The surface covered by this binder joins two largely helical patches of a bacterial Thiaminase-2/PQQC domain-containing protein, where small side chains lie beside an exposed aromatic ring and charged groups. The binder is a 90-residue minibinder. All structures and effects come from computational prediction, and none has been confirmed by experiment.

Target sequence: MDFKQVLDNKIADHNLLNHPFYQAWSAGELPIKALRAYAREYGAFISTIPKGWDTLDDAETAAEETEHIDMWADFADGLDTTVSEAQIPQVKALLETADELFSEPATALGALYAFEAQQPATAQSKLAGLKAFYQLPETVEPYFETHSHNEHEAEKLLERIGALPSESHTTVVQACEQMSTALWDALTGIHDAECA

Starting binder: QSSSSLESARMEAAERFKRLMQQYKNGGGDNDDWMDRIFEKMIKALEKAKYLDDADALKRLEGMLEALDIFERFLEDEAKQRKKRKKRRQ

This is the structural model for those sequences.
């Protein structure tokens, strides 16, 4: 089994598009208060992404992701809310996981892959849901539009992972699994808080 | 737009989702339950749009047509990526 398939199998255990929160989003079943909480809470996680790329010495991508934080702020503003300190325990756990895993190159590679590999599909599904079901300003869309076609980010990560010595592979796989689980649990926390 | 015109367009959009879902299944893609579940939910939402007033029904239809375009592009891109991976393995 190639190494990409090992990583993708870990992600598949917690594929975010199978999560009830994203399923409800794509069907227009989320109340607006759930979208607001998502924008506030998940926005704190989005703000950590440039650190992961900085740890990998990819300053160009880190700068791009820093600009993407402004797009997320526009998404929150269009929902009449703002990004703030995370309050939901599972989102706080996601932030702690990101802080730990983005501190070292091998764990940053695995953790970023868990996120970036899912961005094109999740961003497109979220964008489709916003367009189909929510009468919101178009300013809520740019973050999801940008990340709908961002396949090259995951490809760069795979190339870097493939260049690592084989003794690093267990660390990369474990970080990918940890981040995949933390992302899923964060959505569960938001869903339980706002959609119960 | 008239209620009859909106109903016809709504039914055509629902048929597009059904065809897209079938094409995805027939193509042998790697995607799993999430695509089927999302498309089933969107089809149901289109059927429920008949209970909206005409202005809301039109907005729902316009948004659903944009969502269809997004998912059609997604599946086209997935098919292209699958072909690229097969070429690299050869």
């Amino acid at each position: 089994m190639d190494f990409k398939q090992v990583l993708d199998n870990k992600i598949a255990d917690h594929n975010l598009l199978n999560h009830p929160f994203y399923q409800a989003w794509s069907a227009g079943e989320l109340p607006i208060k759930a979208l607001r909480a998502y924008a506030r809470e998940y926005g704190a996680f989005i703000s950590t992404i440039p650190k992961g790329w900085d740890t990998l010495d990819d300053a160009e991508t880190a700068a791009e992701e820093t600009e993407h934080i402004d797009m997320w702020a526009d998404f929150a503003d269009g929902l009449d809310t703002t990004v703030s300190e995370a309050q939901i325990p599972q989102v706080k756990a996601l932030l702690e996981t990101a802080d730990e895993l983005f501190s070292e190159p091998a764990t940053a590679l695995g953790a970023l892959y868990a996120f970036e590999a899912q961005q094109p599909a999740t961003a497109q599904s979220k964008l489709a849901g916003l367009k189909a079901f929510y009468q919101l300003p178009e300013t809520v869309e740019p973050y999801f539009e940008t990340h709908s076609h961002n396949e090259h980010e995951a490809e760069k990560l795979l190339e870097r992972i493939g260049a690592l010595p084989s003794e690093s592979h267990t660390t990369v796989v474990q970080a990918c699994e940890q981040m995949s689980t933390a992302l899923w649990d964060a959505l569960t926390g938001i869903h339980d808080a706002e959609c119960a | 737009q008239s209620s009859s015109s909106l109903e016809s367009a709504r039914m055509e959009a629902a048929e597009r989702f059904k065809r897209l879902m079938q094409q995805y299944k027939n193509g042998g893609g790697d995607n799993d339950d999430w695509m089927d579940r999302i498309f089933e939910k969107m089809i149901k939402a289109l059927e429920k749009a008949k209970y909206l007033d005409d202005a809301d029904a039109l907005k729902r239809l316009e948004g659903m047509l944009e969502a269809l375009d997004i998912f059609e592009r997604f599946l086209e891109d997935e098919a292209k990526q699958r072909k690229k991976r097969k070429k690299r393995r050869q």

At the outset, the binder's second helix lies along target Q23, S26, A27 and F133, with binder K41 forming a salt bridge to target E29. Its third helix follows the target from A121 to F133. Mutations always refer to the binder, and each mutant is built on and compared with the working design, the best so far.

The first mutant is E66->D/A67->F. Binder E66 rests against target K131 and forms a salt bridge with it, while A67 sits on target A128. Predicted binding is stronger than for the starting binder, so this becomes the working design. The pose shifts: D66 keeps the salt bridge and now meets A128, which F67 only grazes. Binder I38 gains target A27 and K41 gains F133, while R60 loses its hydrogen bond to the target's A132 backbone. The shorter acid and added ring may reseat the helices, though their contributions cannot be separated.

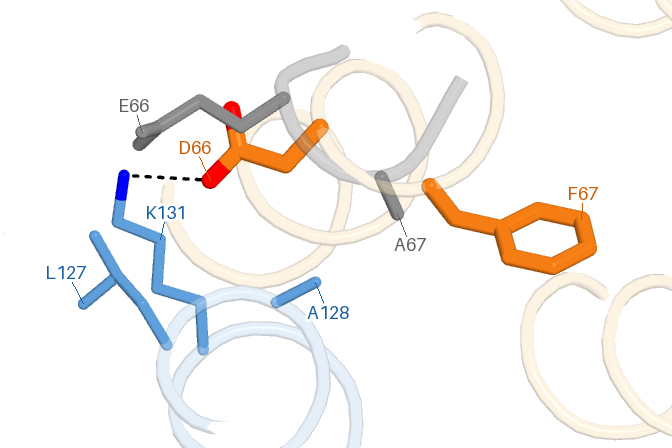
E66->D/A67->F near target L127, A128 and K131, with old side chains gray, new ones orange and target residues blue. Dashes in these pictures mark polar contacts in a single prediction; a bond that most other predictions lack is treated as absent in the text.

Next comes E62->D/I70->K. Binder E62 also pairs with target K131, and I70 lies against target Q124. In terms of predicted binding, this is a large step backward. The model finds no reliable placement for the binder. Lysine puts a charge where a hydrocarbon side chain packed, fairly near K131, which could be costly, but the shortened acid may also contribute.

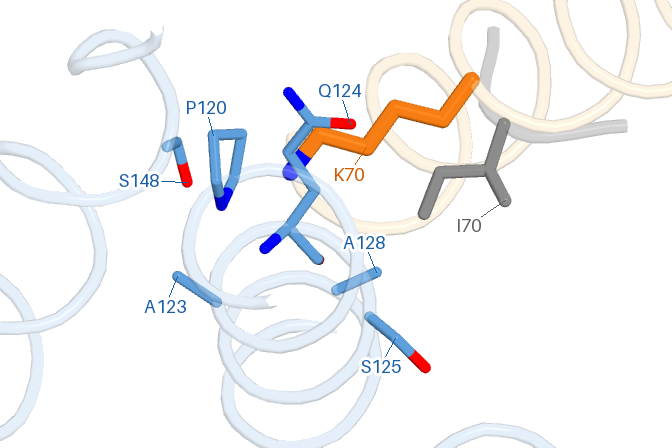
I70->K amid target P120, A123, Q124, S125, A128 and S148.

E62->W/D66->I/I70->L replaces both acids paired with target K131, along with the isoleucine on target Q124. This mutant is predicted to bind far less tightly than the working design. It adopts a different pose, with W62 on target A132, L70 on A128, and I66 across A128, K131 and A132. The new hydrophobic contacts apparently fail to make up for the lost salt bridges.

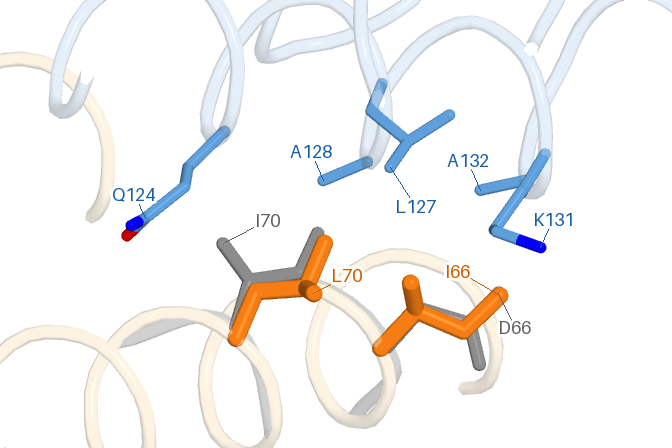
D66->I and I70->L beside target Q124, L127, A128, K131 and A132.

W34->H/R37->H/F74->M changes three residues that have no consistent target contact in the working design. The model suggests that it enhances recognition of the target, and all three mutations are carried forward. H34 settles against target Q23, and H37 both touches and hydrogen bonds to target E29. M74 makes no lasting contact, and binder K41 gives up its packing on A27 and E29 but keeps the salt bridge. Compact, polar histidine rings plausibly suit this polar edge, although no mutation is tested alone.

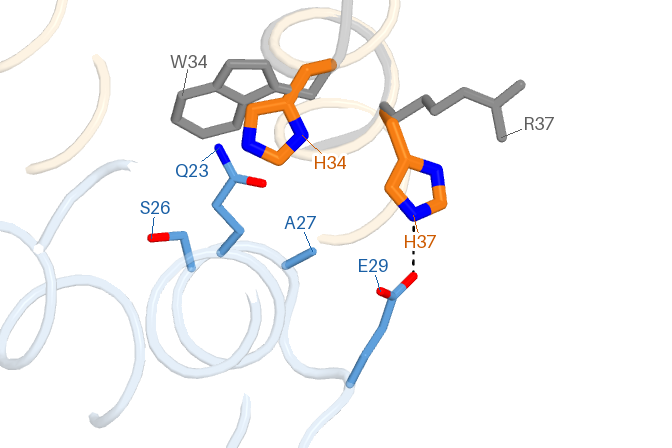
W34->H and R37->H facing target Q23, S26, A27 and E29.

In K41->F/R73->Q, the original lysine pairs with target E29 and leans on F133, and the arginine hydrogen bonds to target Q124. For predicted binding, the change is strongly detrimental. No dependable pose emerges. Phenylalanine cannot supply the charge that E29 attracts, and glutamine may be too short to reach Q124, so both helices may lose a polar anchor.

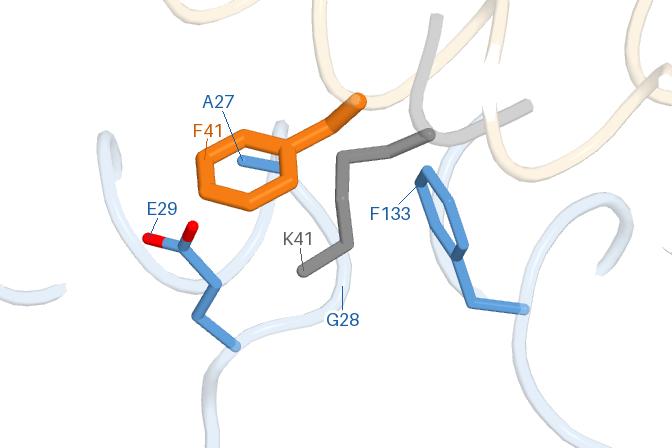
K41->F beside target A27, G28, E29 and F133.

L46->I/F67->A alters a leucine with no regular target contact and the ring that grazes target A128. Computed binding is much weaker than for the working design. I46 stays off the target, and A67 fits against A128 and A132. The pose shifts, however, and binder M42, A45 and D56 lose contact with target A132, F133 and Q135, respectively. F67 may help set the helix position, or the branched isoleucine may disturb the binder's fold.

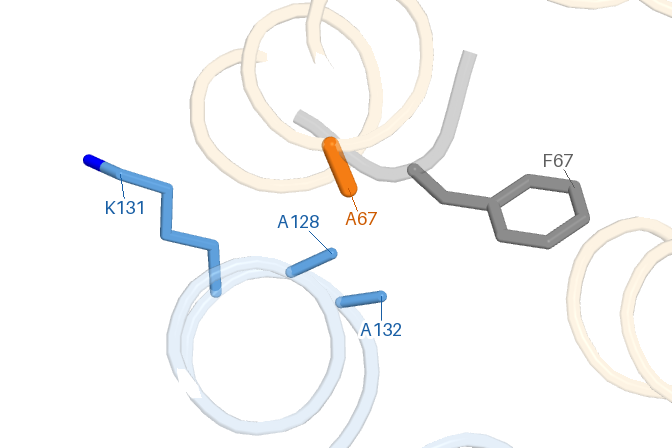
F67->A near target A128, K131 and A132.

D32->N/A45->V involves an aspartate without a stable target contact and an alanine lying on target F133. The prediction is a large setback for binding. N32 remains unengaged, V45 still meets F133, and binder D56 gains a hydrogen bond to target Q135. These contacts do not explain the drop. Valine is bulkier than alanine and less favorable in a helix, which may matter here.

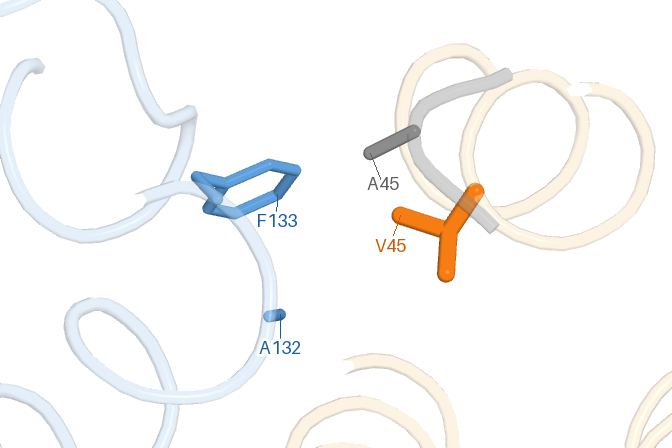
A45->V against target A132 and F133.

A45->V/F67->A/A79->I changes the alanine on target F133, the ring near target A128 and an alanine with no persistent contact. The mutant is expected to bind much less tightly. V45 keeps F133, A67 just brushes S26 and A128, and I79 adds no firm contact. Binder H37 loses its hydrogen bond to target E29, and I38 comes off S26 and A27. Despite some new packing elsewhere, loosening the second helix is a plausible cause.

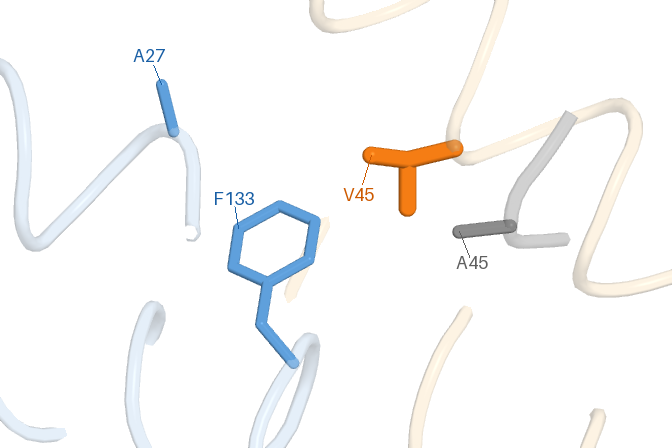
A45->V with target A27 and F133.

I38->V/K41->Q/A45->V runs along the second helix, where I38 covers target S26 and A27, K41 engages E29 and F133, and A45 touches F133. The model indicates that it hinders recognition. V38 scarcely reaches its partners, Q41 lies on A27 and F133 without a salt bridge, and V45 stays on F133. Binder F67 gains packing on target S26, A128 and G129, apparently too little to offset the other changes.

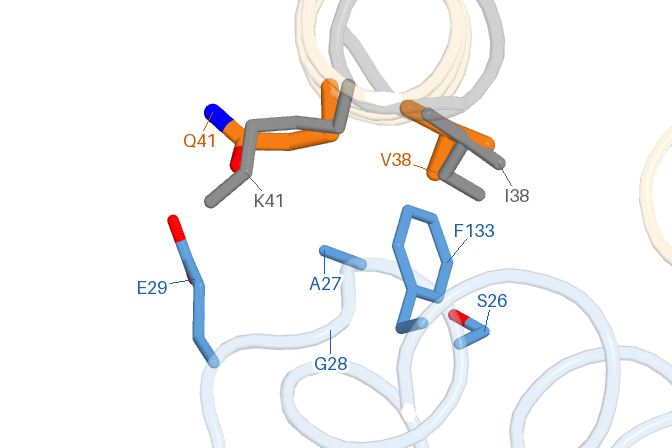
I38->V and K41->Q beside target S26, A27, G28, E29 and F133.

I38->L/F67->W changes the isoleucine over target S26 and A27 and the ring at the edge of A128. The computed effect on binding is highly unfavorable. The binder cannot be placed with confidence. Leucine branches differently from isoleucine and tryptophan is larger than phenylalanine, so either could fit poorly against these small target residues.

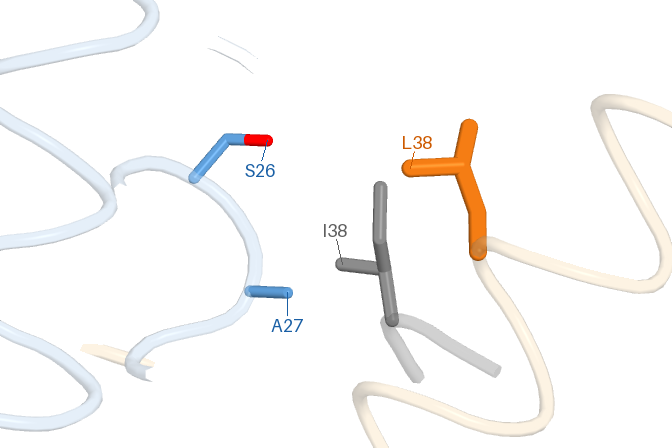
I38->L over target S26 and A27.

In A9->L/A45->V/M64->V, A9 has no sustained target contact, A45 rests on target F133, and M64 skims target A132. Predicted binding is weaker than for the working design. The three positions keep much the same contacts. Binder D56 and R60 gain hydrogen bonds to target Q135 and the A132 backbone, but E62 loses its salt bridge to K131, which may be the costlier change.

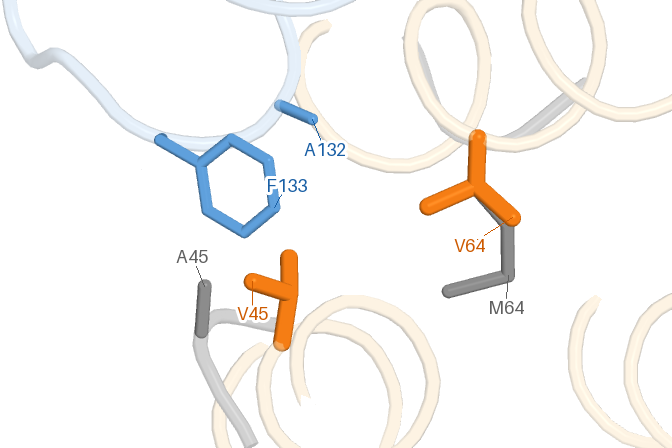
A45->V and M64->V next to target A132 and F133.

R16->K/M21->K/A45->V combines two first-helix positions that make no steady contact with the alanine on target F133. For modelled binding, this is a major loss. Neither lysine engages the target, and V45 remains on F133. Binder K41 and D56 gain contacts, but M42 leaves target A132 and the salt bridge from E62 to target K131 disappears. Valine may displace its neighbors, or the lysines may alter the helical bundle.

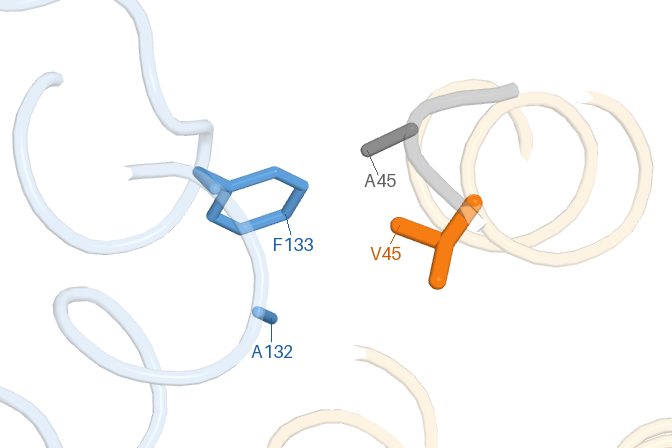
A45->V alongside target A132 and F133.

R60->L/G63->W replaces an arginine resting on target A132 and a glycine lightly touching target A128, K131 and A132. The mutant is predicted to bind far less tightly. No trustworthy pose is found. Glycine lets the helix approach closely, so tryptophan probably lacks room, though losing the arginine could matter too.

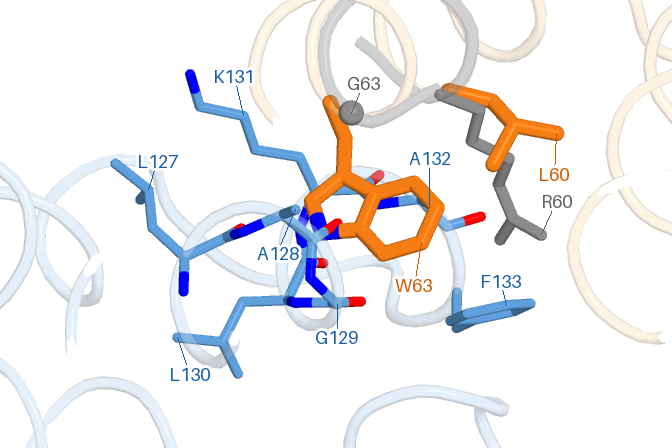
R60->L/G63->W along the target stretch from L127 to F133.

In D53->N/E62->D/F67->Y, loop residue D53 brushes target Q135, E62 pairs with target K131, and F67 grazes target A128. The model suggests poorer recognition. N53 loses its faint contact, D62 retains the salt bridge, and Y67 still only skims A128. Such small differences leave the result unexplained.

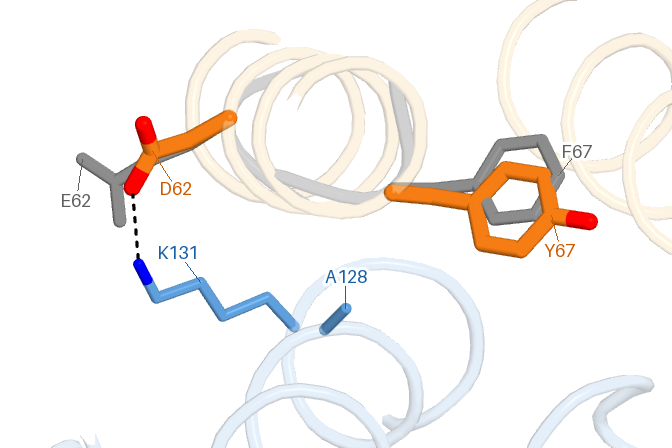
E62->D and F67->Y near target A128 and K131.

I38->Y/I70->H replaces the isoleucines on target S26 and A27 and on target Q124. It is predicted to be severely detrimental to binding. The model gives no convincing pose. Both rings are more polar than isoleucine and differently shaped, and either may spoil close packing.

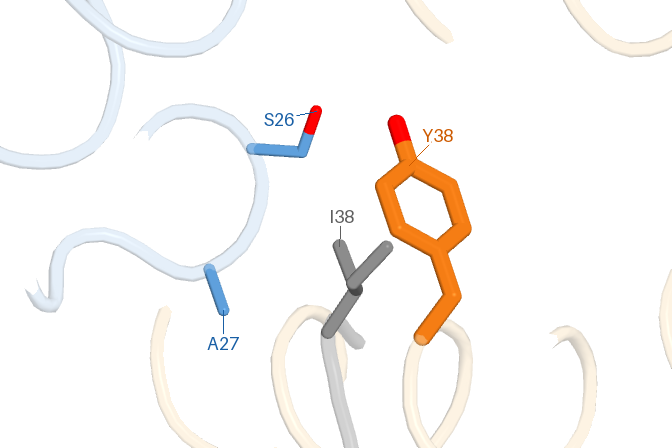
I38->Y at target S26 and A27.

The best design overall carries W34->H/R37->H/E66->D/A67->F/F74->M. Its interface is confidently modelled, and its predicted binding is far better than that of the starting binder.

Final binder: QSSSSLESARMEAAERFKRLMQQYKNGGGDNDDHMDHIFEKMIKALEKAKYLDDADALKRLEGMLDFLDIFERMLEDEAKQRKKRKKRRQ

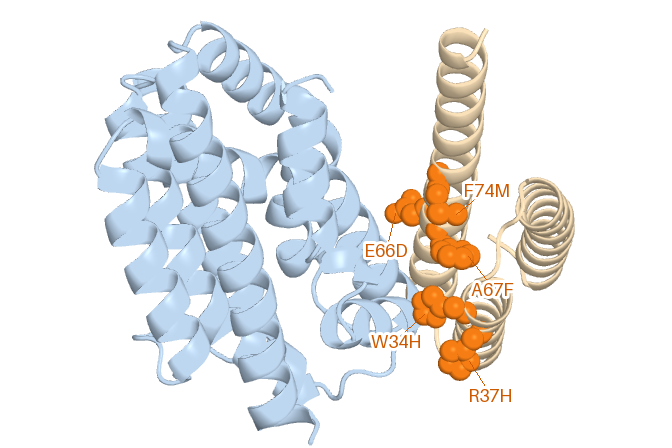
The whole final complex, with the target pale blue, the binder pale orange and side chains that differ from the start as orange spheres.

The predictions favor close packing on this target, framed by polar and charged partners. On the binder's second helix, that means histidines at 34 and 37 for target Q23 and E29, isoleucine at 38 over S26 and A27, and lysine at 41 for E29 and F133. Binder M42 and a small alanine at 45 also cover F133.

On the third helix, they favor acids at 62 and 66 around target K131, and isoleucine at 70 with arginine at 73 against Q124. Glycine at 63 and phenylalanine at 67 appear worth keeping despite their light contacts. Binder R60 rests on target A132 and D56 on Q135, while K59 forms salt bridges with target E138 and E141.

The predictions argue against removing the charged partners of target E29 and K131, adding bulk at binder positions 45 or 63, and replacing I38, F67 or I70. Every mutant combines several mutations, so these preferences remain inferences about individual positions.